# Reading a nanobody interface on a Bacteroides regulator

The target is a putative transcriptional regulator from Bacteroides, possibly a single domain of the full protein.

Target sequence: MLTTTVHRHWYAVYVRHNTEFRVESWLREQGIEIYLPVQDVYREHAGKRIKVTKPVISGMLFVCLSRPELTIVEHAPNVHHFFSKRGTNAPLIIPDQQMADFRFMVDLSDTSILMVNEPIAPGTMVTVAKGSMQGIRGEMVKYESKYYIAVRLQELGCALVSVPVSYVRRG

Starting nanobody (VHH): QVQLVESGGGLVQPGGSLRLSCAASRSISIFAIMGWYRQAPGKERESVASHYGYGRTKYADSVKGRFTISRDNAKNTVYLQMNSLKPEDTAVYYCTTQLSLRDPPSWGQGTQVTVSS

Backbone model:
């Protein structure tokens, strides 16, 4: 007996600025698996420090879709288009492992994540071995004269977080 | 609404082992966070272990090396293997699931673990 399996993949989608949470809600109502990475930041407003939850990547969220579901997302309100694989019109597929590492980094980071969409040379794989961010895994890279742990998201770029070098170990 | 049902709690001697199970009423995304919390009498609820999917885990310092969280996505079940149990591990243990840390968790009813001679 042959069984047809529906393959799902993670994609990045551009949305209208400041609509990320509305698009997240709309897509969830359609039964689509979505990930909107956010971090809390502090801003001054009317002389007070307030906590604001904002997207890690402005105007972007991630969706896990089968092929037919691409059309649903393409026609969703406030959605612009999918991030394309370099040199093509095809939506970029982000491997599950990269998504898992990225989500883990976002959840554990207590400092701002820096998104970099320019090339970064490969680094040694490391794991944070102590502290509040213990367990984050990525490449140790140098960017603008500082060391970071990087998680790659294909051609979309790298998510970077600063961690004391003494807290990391190779592997 | 997902429902979570814990099992496997009980009375055990110090140094003993228990395996907790938590079954979800429906399929849970492999990227959802599943976790265990505990609350001892007179204390605040604390995180014990979290499974972030795809093999990534985090543990409270007090249980590292003794407890292991694991997950069977096909059965929509998360487990907590508790070894080398101490009286300090006595608590009600709760299972949770949430799509991300930003989302409110769903909680189980809890299962009592008592470590006593």
């Amino acid at each position: 007996m042959l069984t047809t399996t529906v393959h799902r993949h993670w994609y990045a989608v551009y949305v209208r600025h400041n609509t990320e949470f509305r698009v997240e809600s709309w897509l969830r109502e359609q039964g689509i698996e979505i990930y909107l990475p956010v971090q809390d930041v502090y801003r001054e407003h009317a002389g007070k420090r307030i906590k604001v939850t904002k997207p890690v990547i402005s105007g972007m969220l991630f969706v896990c879709l089968s092929r037919p579901e691409l059309t649903i997302v393409e026609h969703a309100p406030n959605v612009h288009h999918f991030f394309s694989k370099r040199g093509t019109n095809a939506p970029l597929i982000i491997p599950d492992q990269q998504m898992a590492d990225f989500r883990f980094m976002v959840d554990l980071s207590d400092t701002s994540i820096l998104m970099v969409n320019e090339p970064i040379a490969p680094g040694t794989m490391v794991t944070v071995a102590k502290g509040s961010m213990q367990g984050i895994r990525g490449e140790m890279v140098k960017y603008e004269s500082k060391y970071y742990i990087a998680v790659r998201l294909q051609e979309l770029g790298c998510a970077l977080v600063s961690v004391p070098v003494s807290y990391v170990r190779r592997g | 609404q997902v429902q979570l049902v814990e099992s496997g709690g009980g009375l055990v001697q110090p140094g003993g082992s228990l395996r907790l199970s938590c079954a979800a009423s429906r399929s849970i995304s492999i990227f959802a966070i599943m976790g265990w919390y505990r609350q001892a009498p007179g204390k605040e609820r604390e995180s014990v272990a979290s499974h972030y999917g795809y093999g990534r885990t985090k543990y409270a310092d007090s249980v590292k090396g003794r407890f292991t969280i694991s997950r069977d996505n096909a059965k929509n079940t998360v487990y907590l293997q508790m070894n080398s149990l101490k009286p300090e591990d006595t608590a009600v243990y709760y299972c949770t699931t949430q799509l991300s840390l930003r989302d409110p968790p769903s909680w189980g009813q809890g299962t009592q673990v008592t470590v006593s001679s």

Residues are numbered sequentially along each chain, not by an antibody convention. The target site includes a helix bearing F21, E24 and R28, a helical stretch from D96 to L108, strand residues W10, V38 and R137, and loops around Y35 and S132. All structures and outcomes here are computed predictions, untested by experiment.

Each variant is made from the best design so far, the current lead, and compared with it.

## Variant 1

Q: Binder K58, in CDR2, only grazes target L108 and S132. What does K58R do?

A: Predicted affinity is higher, and this becomes the current lead. Arginine rests against target L108 and hydrogen-bonds to the backbone of S132 and Q134. Its broad polar tip probably engages this loop better than lysine's single amine.

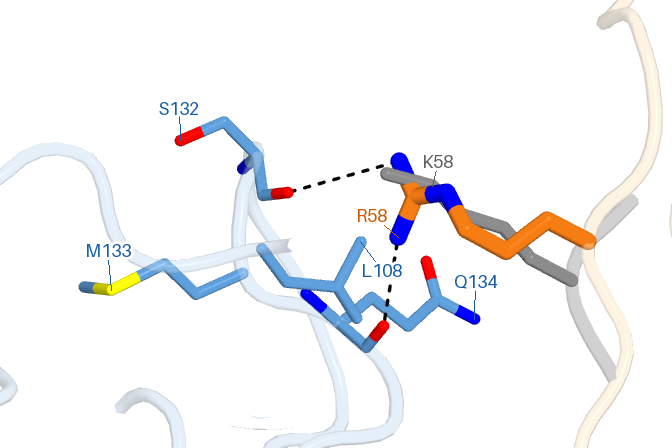
K58R near target L108, S132, M133 and Q134, with the old side chain gray, the new one orange and target residues blue. Dashes in these pictures mark polar contacts in a single prediction; the discussion ignores those that don't recur across predictions.

## Variant 2

Q: Binder L101, in CDR3, lies against target D107. How does L101K fare?

A: It is predicted to bind better and is carried forward. Lysine keeps the contact and adds a hydrogen bond to the target's D107 backbone, while binder S100 settles against target Y35. Lysine may suit this acidic spot, or may help by changing how CDR3 sits.

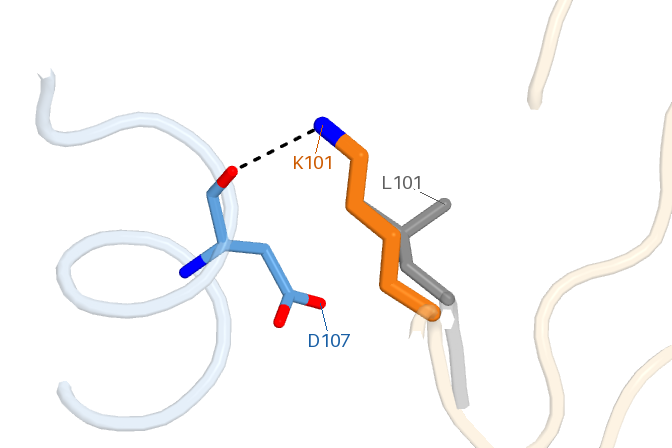
L101K beside target D107.

## Variant 3

Q: Binder T57, in CDR2, brushes target F104. Binder R102, in CDR3, contacts target F21 and V38 and forms a salt bridge with E24. What follows from T57F/R102L?

A: The variant underperforms badly in silico, with no reliable binding geometry, and is dropped. Leucine cannot form the salt bridge and phenylalanine adds considerable bulk, but their effects cannot be separated.

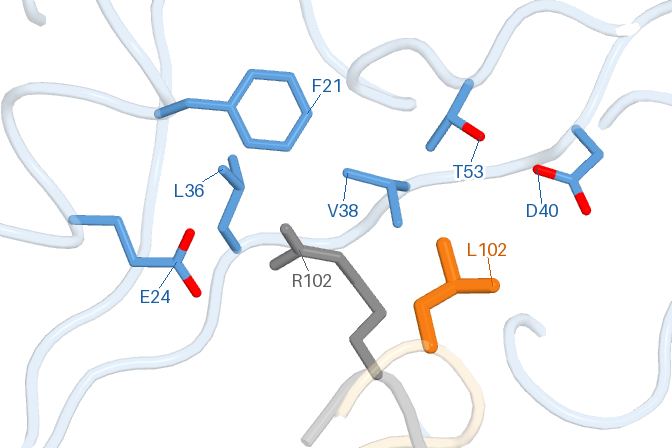
R102L among target F21, E24, L36 and V38.

## Variant 4

Q: Binder Y52, in CDR2, sits against target F104 and D107. What is the effect of Y52V?

A: The replacement is expected to reduce affinity sharply, so tyrosine stays. The complex cannot be modelled with confidence. Short, branched valine probably cannot cover the helix surface that a flat ring reaches.

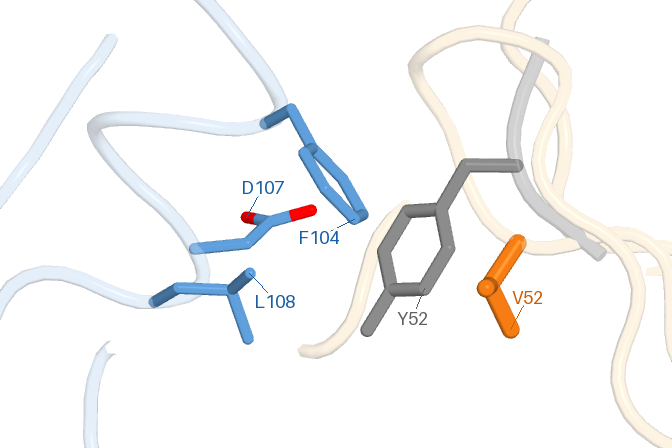
Y52V near target F104, D107 and L108.

## Variant 5

Q: Binder R102 touches target F21 and V38 and pairs with E24. How does R102Y compare?

A: The modelled interaction gets weaker, and the current lead stands. Tyrosine contacts target V38, Q39 and T53 and hydrogen-bonds to the D40 backbone. Binder Y52 gains contact with target L108, but binder S100 leaves target Y35. The new contacts apparently do not repay the loss of the salt bridge and the F21 contact.

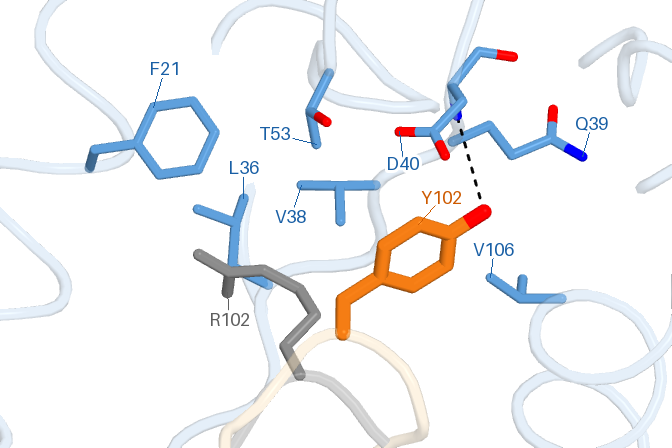
R102Y among target F21, V38, Q39, D40 and T53.

## Variant 6

Q: Binder R58 lies on target F104 and L108 and hydrogen-bonds to the backbone of S132 and Q134. What happens with R58W?

A: Predicted affinity is lower, so arginine is retained. Tryptophan makes no consistent contact with the target. Despite the hydrophobic neighbors, this spot seems to favor a flexible side chain whose polar end can reach the loop backbone.

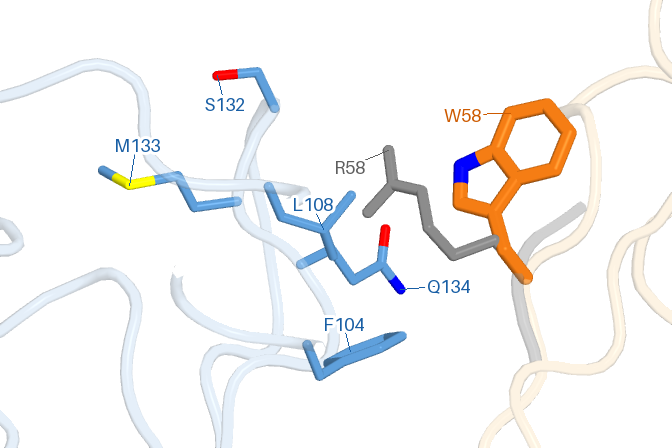
R58W near target F104, L108, S132 and Q134.

## Variant 7

Q: Binder L99, in CDR3, hydrogen-bonds through its backbone to target R103. What does L99M change?

A: Predicted affinity is about the same, and the replacement is not kept. Methionine adds contact with target E33 and preserves the hydrogen bond. Because that bond uses the binder's main chain, the side chain may matter little.

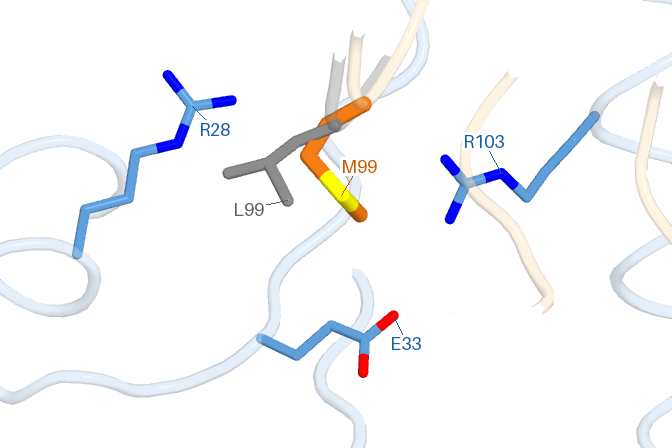
L99M near target R28, E33 and R103.

## Variant 8

Q: Binder R102 still contacts target F21 and V38 and forms its salt bridge with E24. What comes of R102K?

A: This variant outperforms the current lead in silico and replaces it. Lysine keeps the salt bridge and lies along target L36 and V38, although it comes near the like charge of target R28. A slimmer side chain may fit this surface better while still delivering a positive charge to E24.

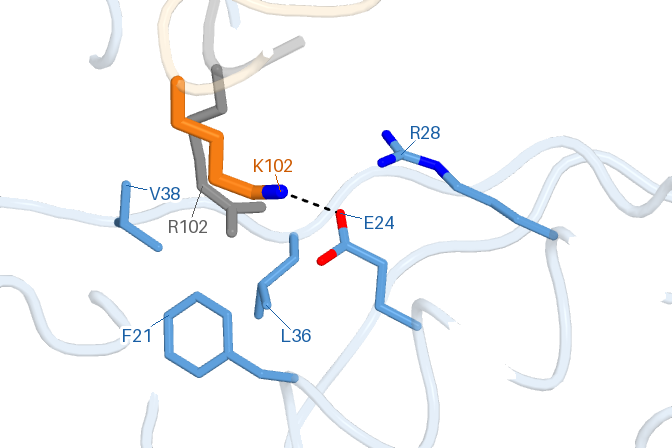
R102K among target F21, E24, R28, L36 and V38.

## Variant 9

Q: Binder K101 touches target D107 and hydrogen-bonds to its backbone. With K102 now alongside, how does the reversal K101L fare?

A: It is predicted to bind much worse and is discarded. Leucine still touches target D107, without the hydrogen bond. Binder R56 gains contact with target R137, but binder F31 loses its backbone hydrogen bond to target R103, and binder S100 leaves target Y35. These wider shifts suggest a cost beyond the local bond.

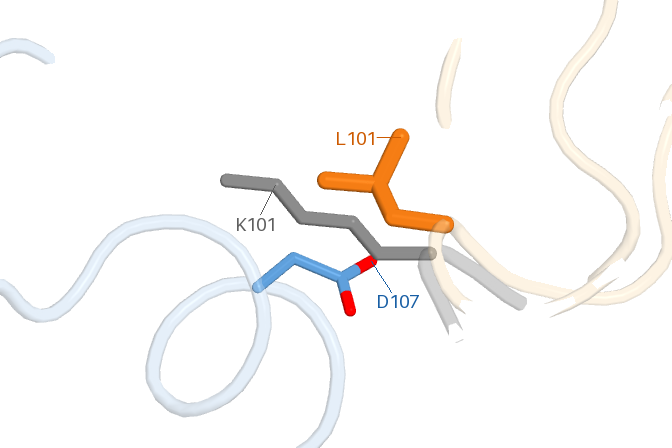
K101L beside target D107.

## Variant 10

Q: Binder Y54, in CDR2, contacts target D96 and A100 and hydrogen-bonds to D96. Binder K102 pairs with target E24 and lies along L36 and V38, near R28. What does Y54H/K102V do?

A: The modelled interaction gets far weaker, and neither replacement is kept. No dependable arrangement of the complex emerges. Histidine has less reach than tyrosine, and valine cannot pair with target E24, so either change or both could be responsible.

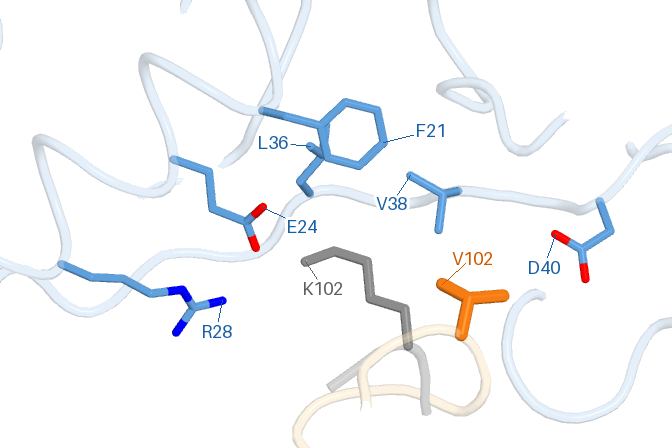
K102V among target E24, R28, L36 and V38.

## Variant 11

Q: Binder D103, in CDR3, forms a salt bridge with target R28 while sitting near the like-charged E24. What is the result of D103Q?

A: Predicted affinity is much lower, so aspartate remains. Glutamine merely skims target E24. Binder Y52 gains contact with target D107, but the hydrogen bonds from binder F31 to target R103 and from binder K101 to target D107 disappear, as does binder S100's contact with target Y35. The salt bridge probably helps hold CDR3 in place, outweighing any repulsion from E24.

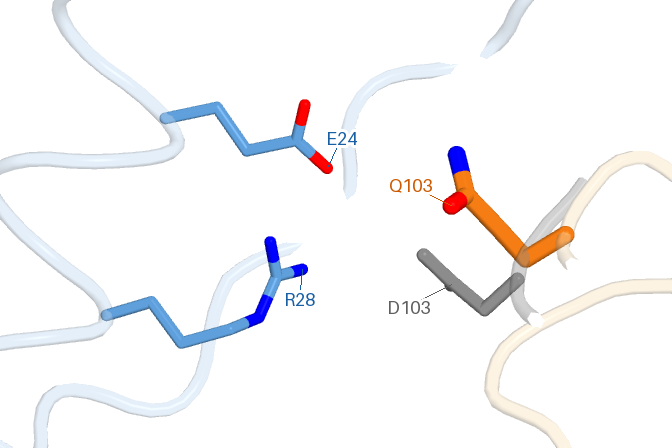
D103Q beside target E24 and R28.

## Variant 12

Q: Binder Y52 rests on target F104. Binder L99 touches target R28 and hydrogen-bonds through its backbone to target R103. How does Y52H/L99P perform?

A: The pair is expected to enhance affinity, giving a new current lead. Histidine contacts target F104 and D107 and hydrogen-bonds to D107. Proline gives up the R28 contact but keeps the backbone bond, presumably through its carbonyl. A compact polar ring may suit the helix, and proline may stiffen CDR3, but neither can be credited alone.

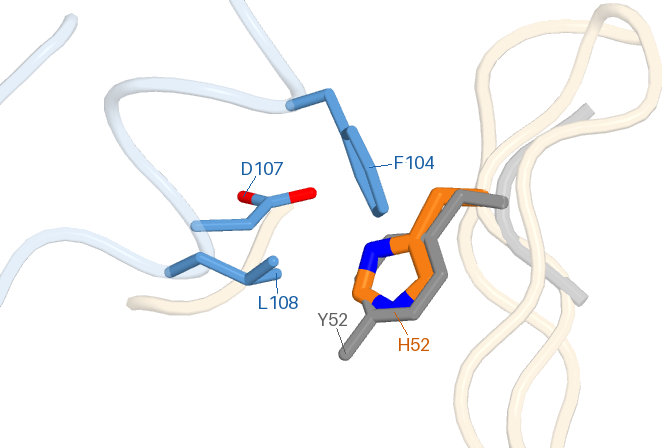
Y52H near target F104, D107 and L108.

## Variant 13

Q: In this lead, binder K101 still touches target D107 and hydrogen-bonds to its backbone. What does K101I do?

A: It performs about equally in silico, and lysine is retained. Isoleucine keeps the contact without the hydrogen bond, so neither that bond nor the charge appears essential here. The contacts do not explain why isoleucine is tolerated when leucine was not. Its shape, or the intervening replacements at binder positions 52 and 99, could matter.

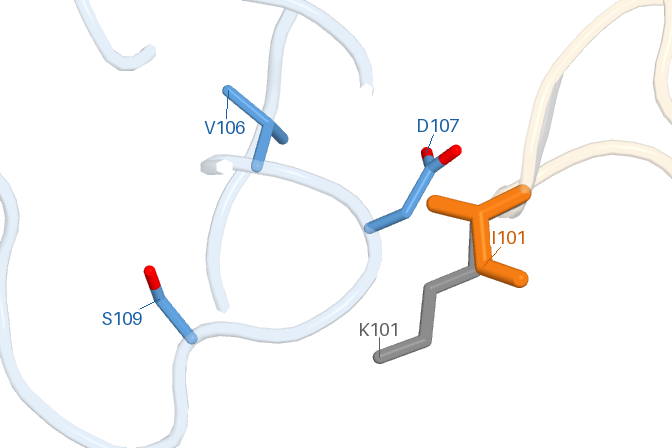
K101I near target V106, D107 and S109.

## Variant 14

Q: Binder K101 contacts target D107 and bonds to its backbone, while binder D103 pairs with target R28 close to E24. What follows from K101Y/D103Y?

A: The variant is predicted to bind far worse and is set aside. Binder Y101 only touches target D107, and binder Y103 hydrogen-bonds to target E24 instead of pairing with R28. Binder F31 loses its backbone bond to target R103, and binder K102 moves away from target L36 and R28. The missing salt bridge is a plausible cause, as D103Q suggests, though Y101 may contribute.

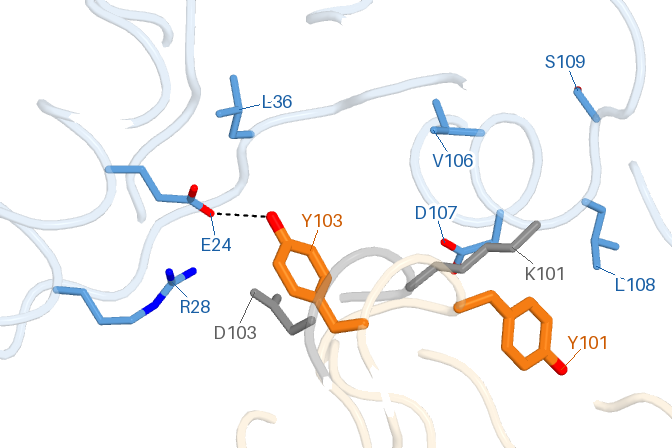
K101Y/D103Y near target E24, R28, L36 and D107.

## Variant 15

Q: Binder R58 covers target F104 and L108 and bonds to the backbone of S132 and Q134. How does R58Q compare?

A: The modelled interaction is essentially unchanged, and arginine stays. Glutamine keeps the contacts with target F104 and L108 and the bond to Q134, though not the bond to S132. Binder P99 also gains contact with target R28. Packing and backbone hydrogen bonding therefore seem more important at position 58 than positive charge.

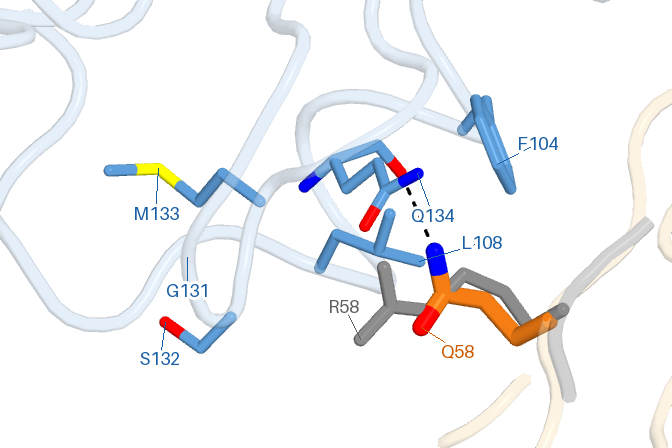
R58Q near target F104, L108, S132 and Q134.

## Variant 16

Q: Binder S27, in CDR1, has no persistent contact with the target. What is the effect of S27K?

A: Predicted affinity stays about level, and the replacement is not adopted. Lysine finds no stable partner either, so this position probably lies outside the working interface.

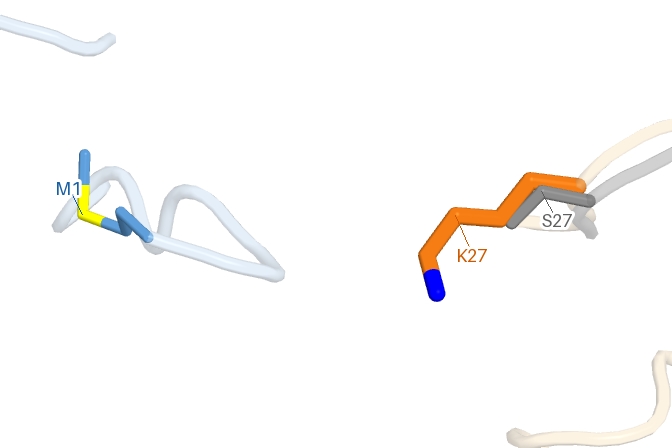
S27K with target M1.

## Variant 17

Q: Binder D103 pairs with target R28, with E24 nearby. What happens with D103S?

A: The replacement is expected to reduce affinity, so the current lead holds. Serine makes no lasting target contact. Binder K101 gains a bond from its own backbone to target D107, but binder H52 loses its packing against D107, and binder K102 loses both its contact with target F21 and its salt bridge with E24. The neighboring charge pairs may support each other.

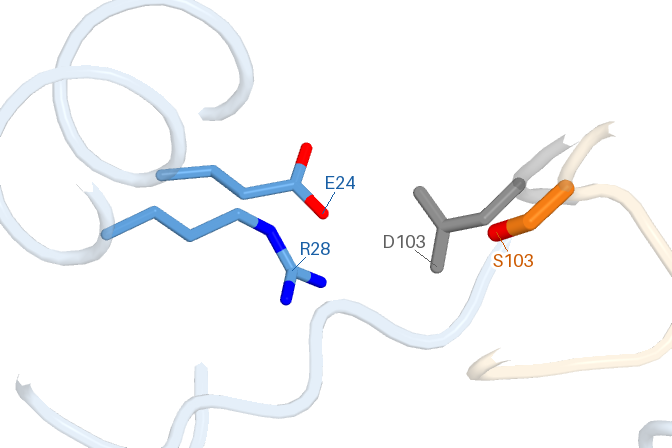
D103S beside target E24 and R28.

## Variant 18

Q: Binder S100, in CDR3, nestles against target Y35. What does S100W do?

A: The modelled interaction gets much weaker, and serine is kept. Tryptophan touches target R28, I34 and Y35, but contact is lost between binder H52 and target D107, binder R56 and target A100, and binder K102 and target F21. The large ring probably gains local contacts by displacing the rest of the binder.

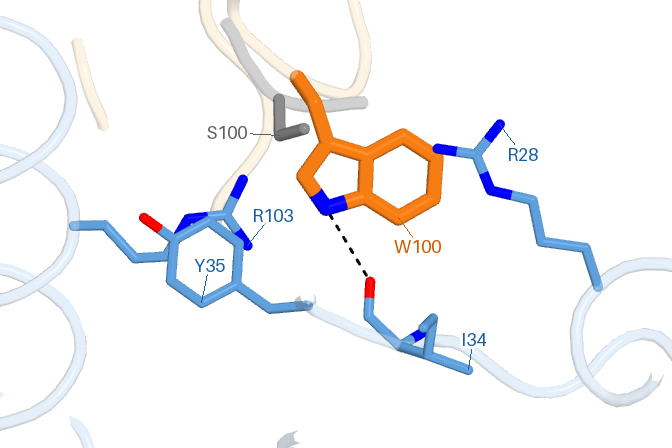
S100W among target R28, I34, Y35 and R103.

## The final design

The best design overall is variant 12, which carries Y52H/K58R/L99P/L101K/R102K. It is predicted to bind far better than the starting nanobody, and its interface is modelled with confidence.

Final sequence: QVQLVESGGGLVQPGGSLRLSCAASRSISIFAIMGWYRQAPGKERESVASHHGYGRTRYADSVKGRFTISRDNAKNTVYLQMNSLKPEDTAVYYCTTQPSKKDPPSWGQGTQVTVSS

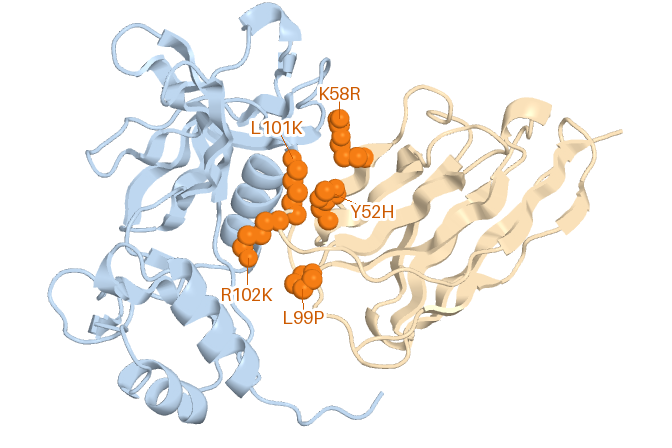
The whole final complex, with the target pale blue, the binder pale orange and side chains that differ from the start shown as orange spheres.

## What this target wants from a binder

In CDR3, the predictions favor adjacent opposite charges: binder K102 pairs with target E24 while lying on F21, L36 and V38, and binder D103 pairs with target R28. They favor small serine at binder position 100, against target Y35. Binder position 99 contributes a backbone bond and accepts different side chains. At binder position 101, lysine is the best-supported choice beside target D107, although isoleucine matches it in the final design.

In CDR2, the models favor a ring at binder position 52, against target F104 and D107, with histidine tested only alongside P99. Binder position 58 suits arginine or glutamine, which can lie on target F104 and L108 and bond to the backbone at Q134.

Other modelled contacts persist from the start, though their individual value is untested. Binder F31 sits among target W10, D96, M99, A100 and R103, and binder Y54 covers target D96, Q97 and A100. Binder R56 pairs with target D101, while binder S29 and framework K64 hydrogen-bond to target E33 and Q134, respectively.

The predictions argue against neutralizing binder positions 102 or 103, shrinking 52 to valine, restoring leucine at 101, or placing tryptophan at 58 or 100. They favor a new contact when it leaves the charge pairs and the surrounding fit intact.